A phenylalanine in a cysteine-flanked loop marks this site on an AbrB-family transcriptional regulator from Selenomonas. Beside it lie a pair of strands and a helix bearing a methionine among charged side chains. The binder is a 94-residue minibinder. All structures and effects on binding described here come from computation, not laboratory measurement.

Target: MLNQKKISRAGGVTIPAHLRRELGLEAGEVMDIGYTDKGDIVLHRARGFCLFCKSDHDLIMYEGRFVCSTCINRMKKEAEQHV

Starting binder: ESLVGLMRRVLNALKKAEPKSKADVQRIVDDAFDFLNDQVANNPNAHPDDADIIRVMKSITNLILEEFSSKSPAQLLKAVQNLFRVFIEELESQ

This is the structural model for those sequences.
């Protein structure tokens, strides 16, 4: 499914709301903007690191910060030990 | 004092606690996180992320207490101890 948006006179483009919800993007989040040799514009999340292990993928939002699924799964598993 | 050092002090205190109810466990947990927040707020050398780390850890801890709501107070406290051990290990690995 295509999410087509026109760039504004100020140079802005709105990230569609459904993508913002899927990624947990919040207002004020900083992004690094780059491009590819094919001319694609790339947005990298500057604050997209696991708060504990600093991984940059498989991130889940907790209280406005990210935690990766690996850390969450370990925390749940270890919490159950010898309970 | 570092956040990890403070968390080790909390873990040691948790190991000595003898909760008599689930409300007792919740009070022990709330006191632990209040202590961590107070120490970080009064430390001019605290890492900028420390307050956010404490907030996230408290959220995760409360979710675990809710998931284990059928367990005894001693079992709940054990789960919290295990969770603090993992928090420390993850923070130290960086």
């Amino acid at each position: 499914m295509l999410n087509q948006k026109k760039i504004s006179r100020a140079g802005g483009v709105t990230i569609p709301a459904h993508l913002r919800r899927e990624l947990g993007l919040e207002a004020g989040e900083v992004m690094d903007i780059g491009y590819t040799d094919k001319g694609d514009i790339v947005l990298h999340r500057a604050r997209g690191f696991c708060l504990f292990c600093k991984s940059d993928h498989d991130l889940i939002m907790y209280e406005g910060r990210f935690v990766c699924s690996t850390c969450i799964n370990r925390m749940k598993k270890e919490a159950e030990q010898h309970v | 004092e570092s956040l990890v050092g403070l968390m080790r002090r909390v873990l040691n205190a948790l190991k000595k606690a003898e909760p008599k109810s689930k409300a007792d466990v919740q009070r022990i947990v709330d006191d632990a996180f209040d202590f961590l927040n107070d120490q970080v707020a009064n430390n001019p050398n605290a890492h900028p992320d420390d307050a956010d780390i404490i907030r996230v850890m408290k959220s995760i801890t409360n979710l675990i207490l809710e998931e284990f709501s059928s367990k005894s107070p001693a079992q709940l406290l054990k789960a919290v101890q295990n969770l603090f051990r993992v928090f420390i290990e993850e923070l130290e690995s960086q």

Binder helix 3 runs from target L51 and F52 and strand residues Y62 and R65 toward the target helix. Binder helix 4 lies along that helix, around target R74, M75 and E78. Mutations are always in the binder, and each round is compared with the running best, initially the starting design.

Round 1 makes L77F+E90I, and predicted affinity rises. In helix 4, E90 gives up a salt bridge to target R74, while isoleucine nestles against target F52, C71, R74 and M75. This mostly nonpolar patch plausibly prefers hydrocarbon to a carboxylate. Position 77 has no steady target contact either way. Both mutations carry forward.

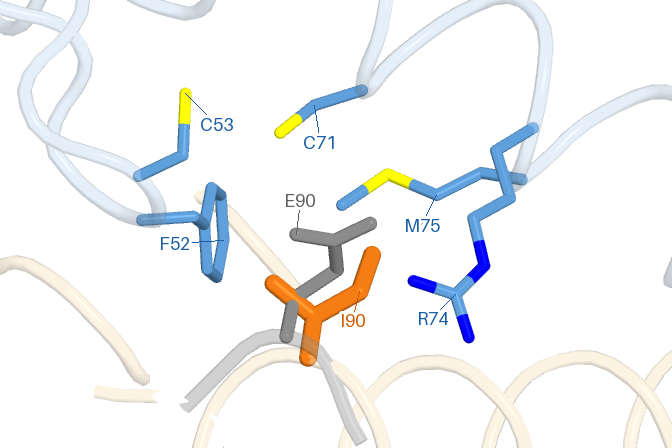
E90I beside target F52, C53, C71, R74 and M75, with the old side chain gray, the new one orange and the target blue. These views use one predicted model apiece and draw its polar contacts as dashes; the description keeps to bonds found in a majority of the models.

Round 2, Q75W+L91F, is disfavored by the calculation. In helix 4, tryptophan leaves target V83 for E80 and H82, while position 91 stays on target F52. Binder I60 loses target I72, so the added bulk may shift the fit.

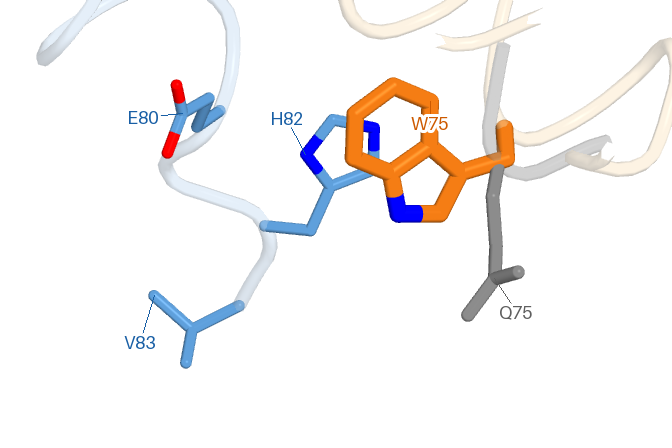
Q75W with target E80, H82 and V83.

With V4T+A79V, round 3 brings a predicted gain. In helix 4, valine keeps the contact with target A79 and also reaches V83, probably filling space that alanine leaves open. Binder E67 gains a salt bridge to target K76, while position 4, in helix 1, stays off the interface. The pair joins the running best.

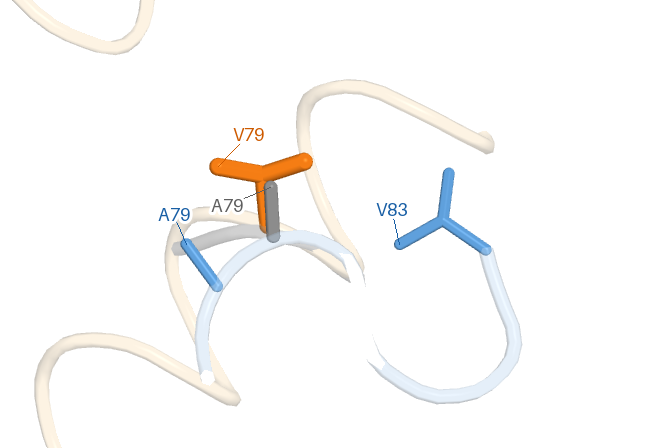
A79V with target A79 and V83.

Round 4 tries I64M+V86E, and predicted affinity falls sharply. Position 64, in helix 3, still touches target K76. In helix 4, E86 pairs with target R74, but binder E89 loses its own bridge to that arginine. The new carboxylate also sits against target M75 and near E78, where burial and repulsion are likely costs.

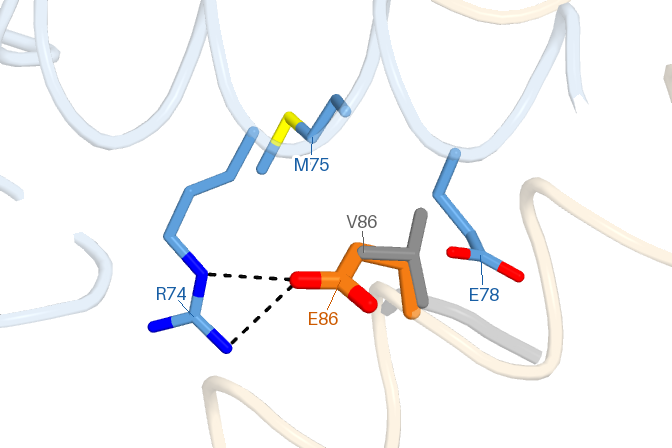
V86E with target R74, M75 and E78.

I64Q+Q75V, in round 5, leaves predicted affinity about level. Q64 only grazes target K76 and A79, while V75 rests on target V83 as glutamine does. Both positions seem to allow some variation, and the running best stays.

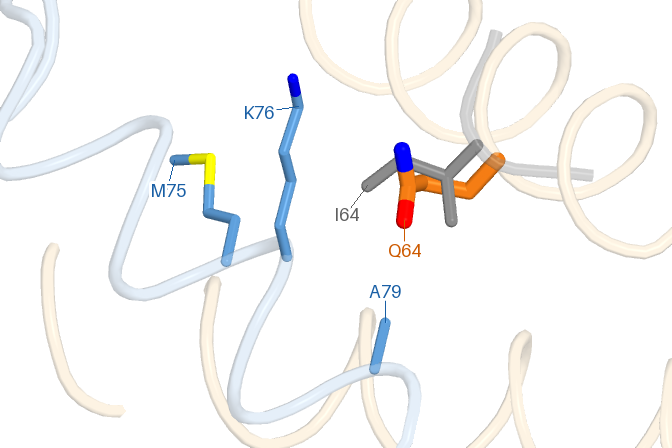
I64Q with target M75, K76 and A79.

Round 6, N82F+L91M, gives a large predicted loss. In helix 4, N82 hydrogen-bonds to the backbone of target E78, A79 and Q81, capping the end of the target helix. Phenylalanine touches target E78 and H82 but cannot make those bonds, the likely cost since position 91 remains on target F52.

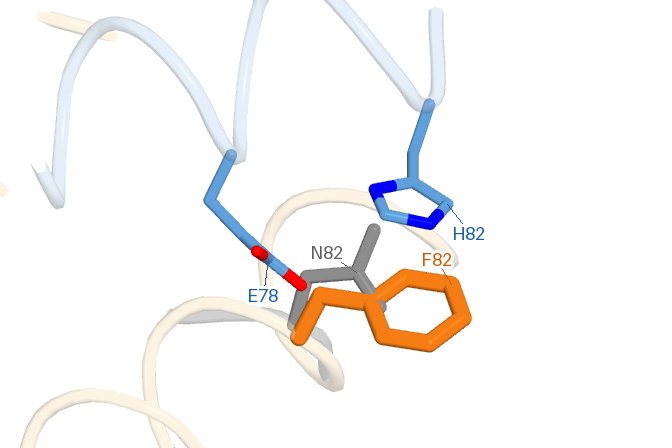
N82F with target E78 and H82, the old binder laid onto the new pose.

In round 7, E67L+F68H is favored by the calculation. In helix 3, L67 abandons the salt bridge to target K76, while H68 keeps the packing on target E80 and adds a hydrogen bond. Binder S59 also gains hydrogen bonds to target Y62 and E63. The credit cannot be divided, and both mutations are kept.

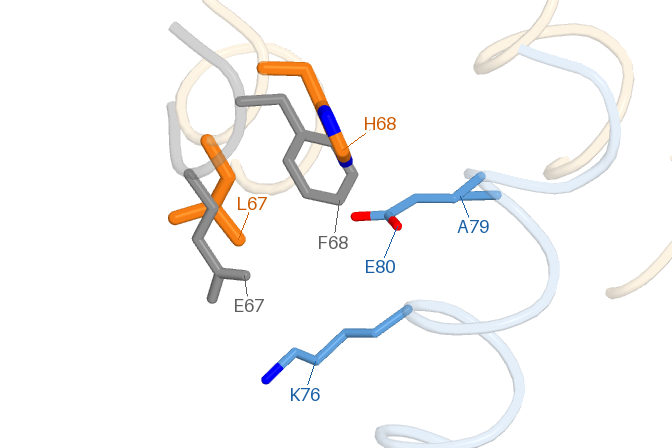
F68H and E67L with target K76, A79 and E80.

Round 8 makes N82F+I90Q, and predicted affinity falls. The backbone hydrogen bonds of binder N82 disappear again. Q90 hydrogen-bonds to target R74 but lets go of F52, C53 and M75, so either mutation could be responsible.

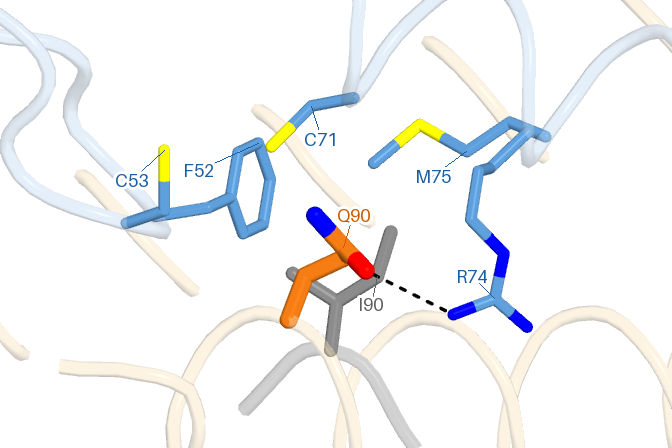
I90Q with target F52, C53, C71, R74 and M75.

K78N+L83K, in round 9, is strongly disfavored by the calculation. In helix 4, the shorter N78 no longer reaches target H82 and V83. K83 trades leucine's packing on target M75 and A79 for hydrogen bonds to the backbone of target M75 and K77, probably poor compensation for placing a charge there.

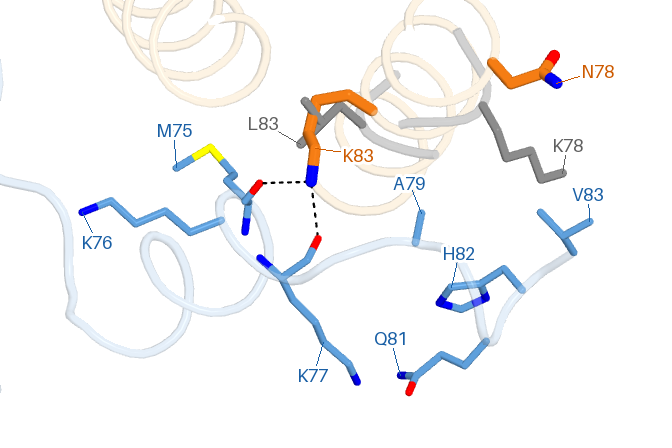
L83K and K78N with target M75, K76, K77, A79, Q81, H82 and V83.

Round 10 tries R55H+K78S, and predicted affinity drops steeply. In helix 3, H55 retains a hydrogen bond to target E63 but loses arginine's salt bridge. S78 falls short of target H82 and V83, as asparagine does, suggesting that reach matters here.

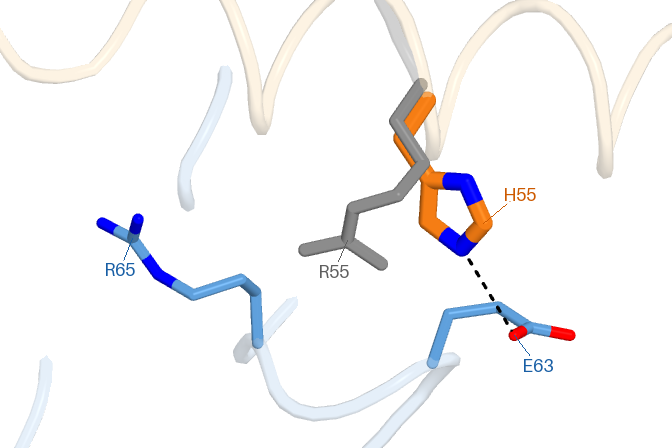
R55H with target E63 and R65.

For I64A+Q94S, round 11 returns a large predicted loss. Alanine touches target A79 in place of M75 and K76, and binder I60 loses target F52. At the binder's tip, S94 stays on target C53 and gains a backbone hydrogen bond to F52. Thinner packing may contribute, though glutamine's tolerance at 64 leaves the cause uncertain.

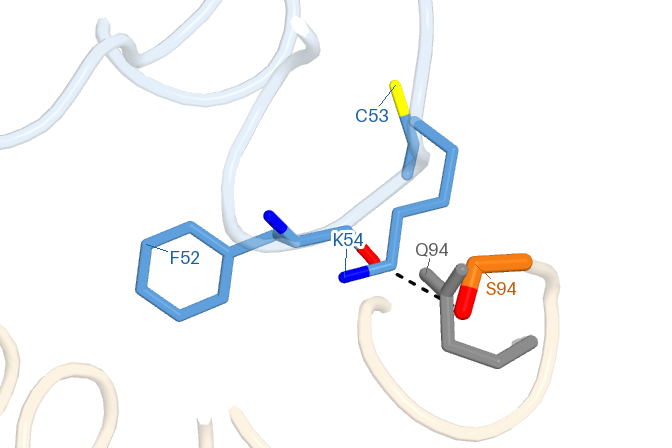
Q94S with target F52, C53 and K54.

Round 12, G5T+H68L, makes little difference to predicted affinity. Position 5, in helix 1, stays clear of the target. L68 packs on target E80 without histidine's hydrogen bond, which therefore looks dispensable. Neither mutation is kept.

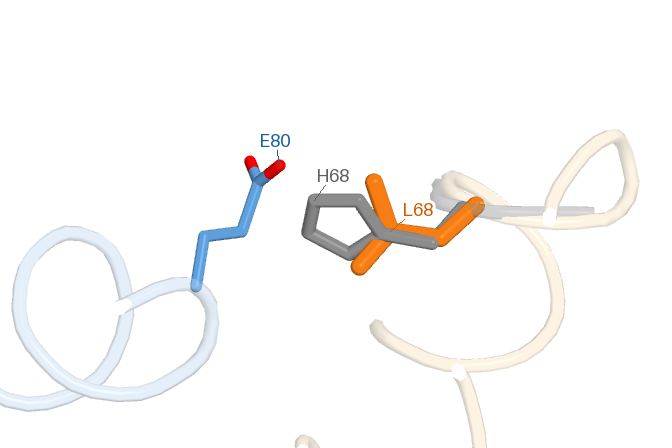
H68L with target E80.

Round 13 makes V86N+Q94A, and the calculation strongly disfavors it. N86 hydrogen-bonds to the backbone of target M75 but gives up valine's packing on R74 and M75. A94 only brushes target F52 and C53. Together with V86E, this suggests that position 86 suits a nonpolar side chain.

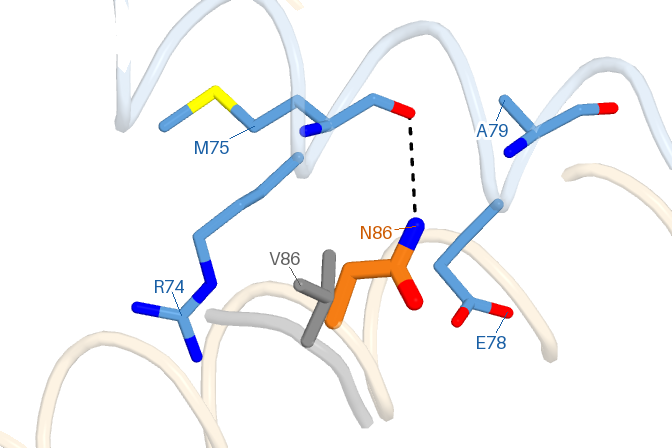
V86N with target R74, M75, E78 and A79.

With D52Y+H68F in round 14, predicted affinity falls far. In helix 3, tyrosine touches target G24 and R65 but cannot replace aspartate's salt bridge to R65. F68 still packs on target E80. Since leucine is tolerated at 68, the lost charge pair is the likelier cause.

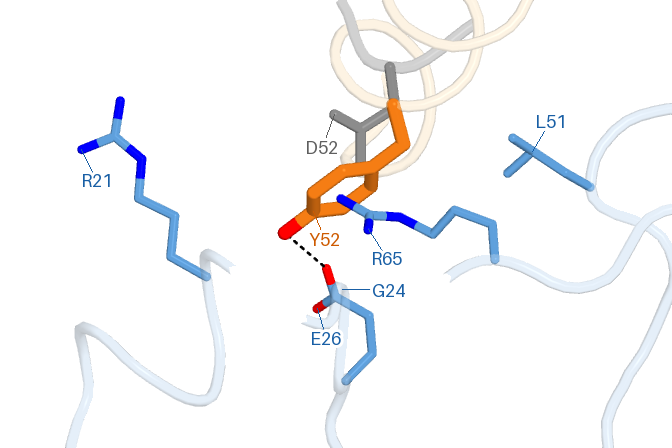
D52Y with target R21, G24, E26, L51 and R65.

Round 15, D52H+I90N, yields a large predicted loss. H52 hydrogen-bonds to target R65 without forming a salt bridge. N90 hydrogen-bonds to target R74 while withdrawing from F52, C53 and M75. The new hydrogen bonds apparently do not repay what is given up.

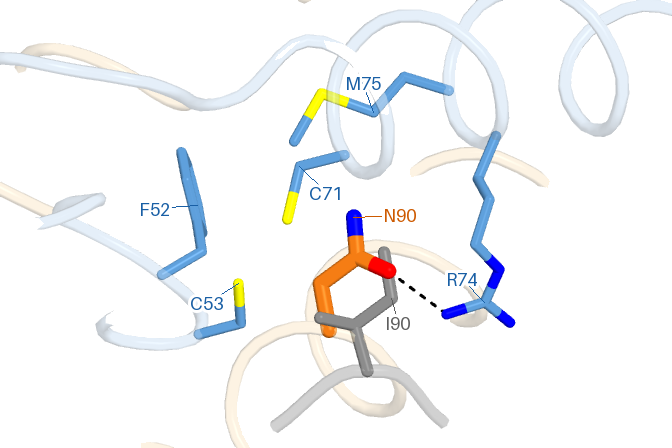
I90N with target F52, C53, C71, R74 and M75.

D52Y+S59L, in round 16, is heavily disfavored by the calculation. Y52 reaches the backbone of target R21 and E22, again without a salt bridge to R65. In helix 3, L59 stays on target Y62 but loses serine's hydrogen bonds to Y62 and E63, which may add to the cost.

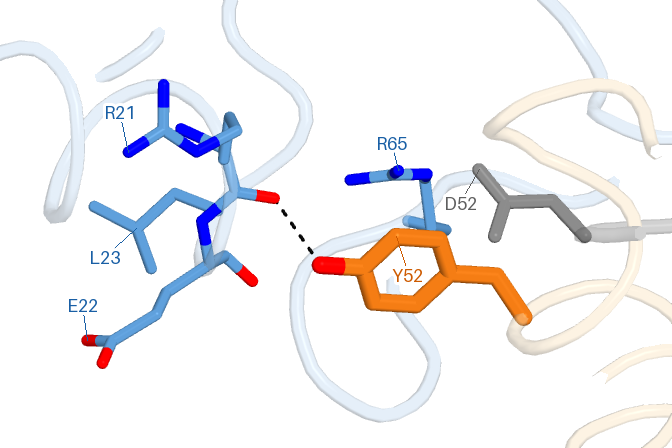
D52Y with target R21, E22, L23 and R65.

Round 17 tries V56I+Q75E, and predicted affinity holds about steady. In helix 3, isoleucine keeps valine's contacts with target L51, F52 and Y62 and extends to R65, so the extra carbon seems to fit without benefit. E75 still lies on target V83. The running best is unchanged.

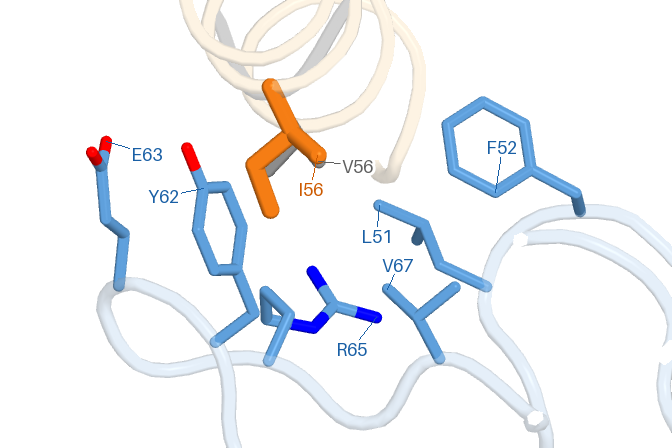
V56I with target L51, F52, Y62, E63, R65 and V67.

In round 18, Q75E+I90R produces a predicted loss. E75 now only skims target V83. R90 touches target C71 and R74 but leaves F52, C53 and M75, and sets one arginine beside another. Because Q75E is tolerated alongside V56I, suspicion falls on position 90.

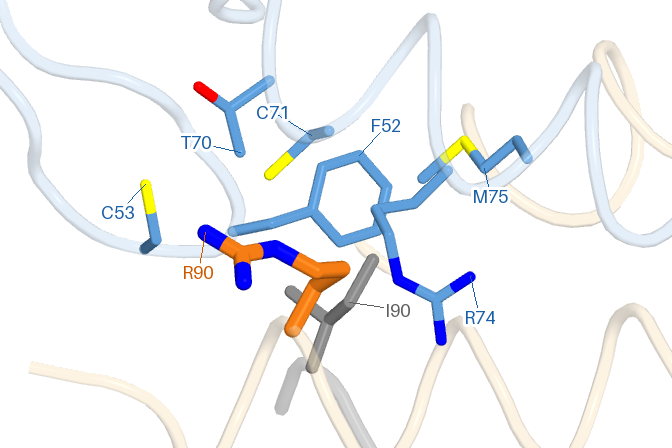
I90R with target F52, C53, T70, C71, R74 and M75.

Round 19 makes I64K+F87A, and predicted affinity falls sharply. K64 gains a salt bridge to target E80 but leaves M75, and in helix 4 the loss of the ring at 87 removes further packing on that methionine. Uncovering target M75 plausibly outweighs the new charge pair.

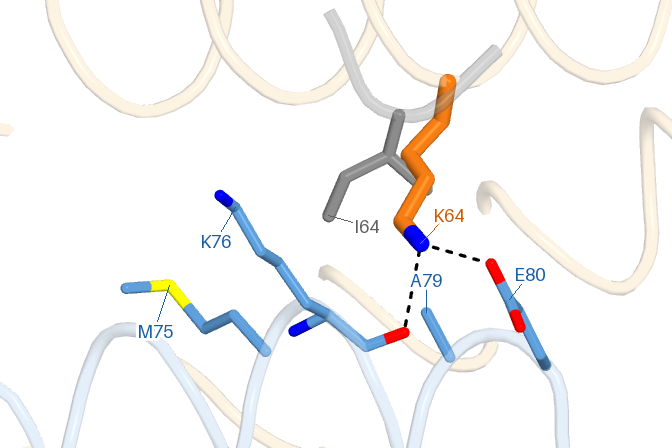
I64K with target M75, K76, A79 and E80.

The overall best is the round 7 design, carrying V4T+E67L+F68H+L77F+A79V+E90I. The calculation favors it far above the start and models its interface with confidence.

Final binder: ESLTGLMRRVLNALKKAEPKSKADVQRIVDDAFDFLNDQVANNPNAHPDDADIIRVMKSITNLILELHSSKSPAQLFKVVQNLFRVFIEILESQ

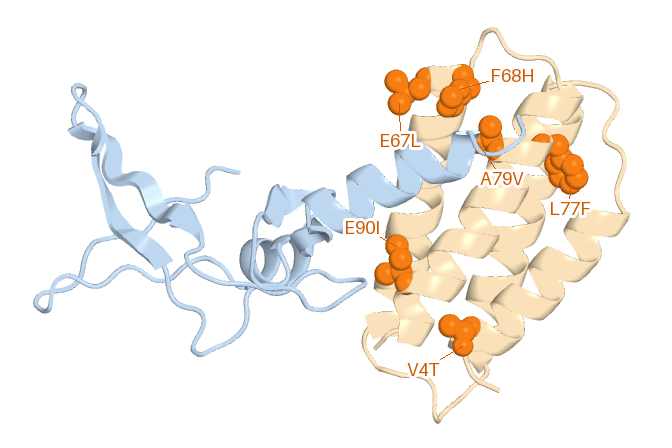
The final complex, with the target pale blue, the binder pale orange and side chains that differ from the start as orange spheres.

The predictions favor a nonpolar center over target L51, F52 and M75, supplied by binder V56 or I56, I60, L83, V86, F87 and I90, with V79 reaching target V83. Around it they favor specific polar partners: binder D52 for target R65, R55 for target E63, S59 for target Y62 and E63, and N82 for the backbone at the end of the target helix. A long side chain at binder 78 appears useful for reaching target H82 and V83.

Binder 68 accepts histidine or leucine, 75 accepts glutamine, valine or glutamate, and 64 accepts isoleucine or glutamine. Since mutations come in pairs, all these preferences are inferences. The predictions argue against polar or charged residues at binder 83, 86 and 90, shrinking 78 or 87, and aromatic rings at 52 or 82, even where the replacement makes new contacts.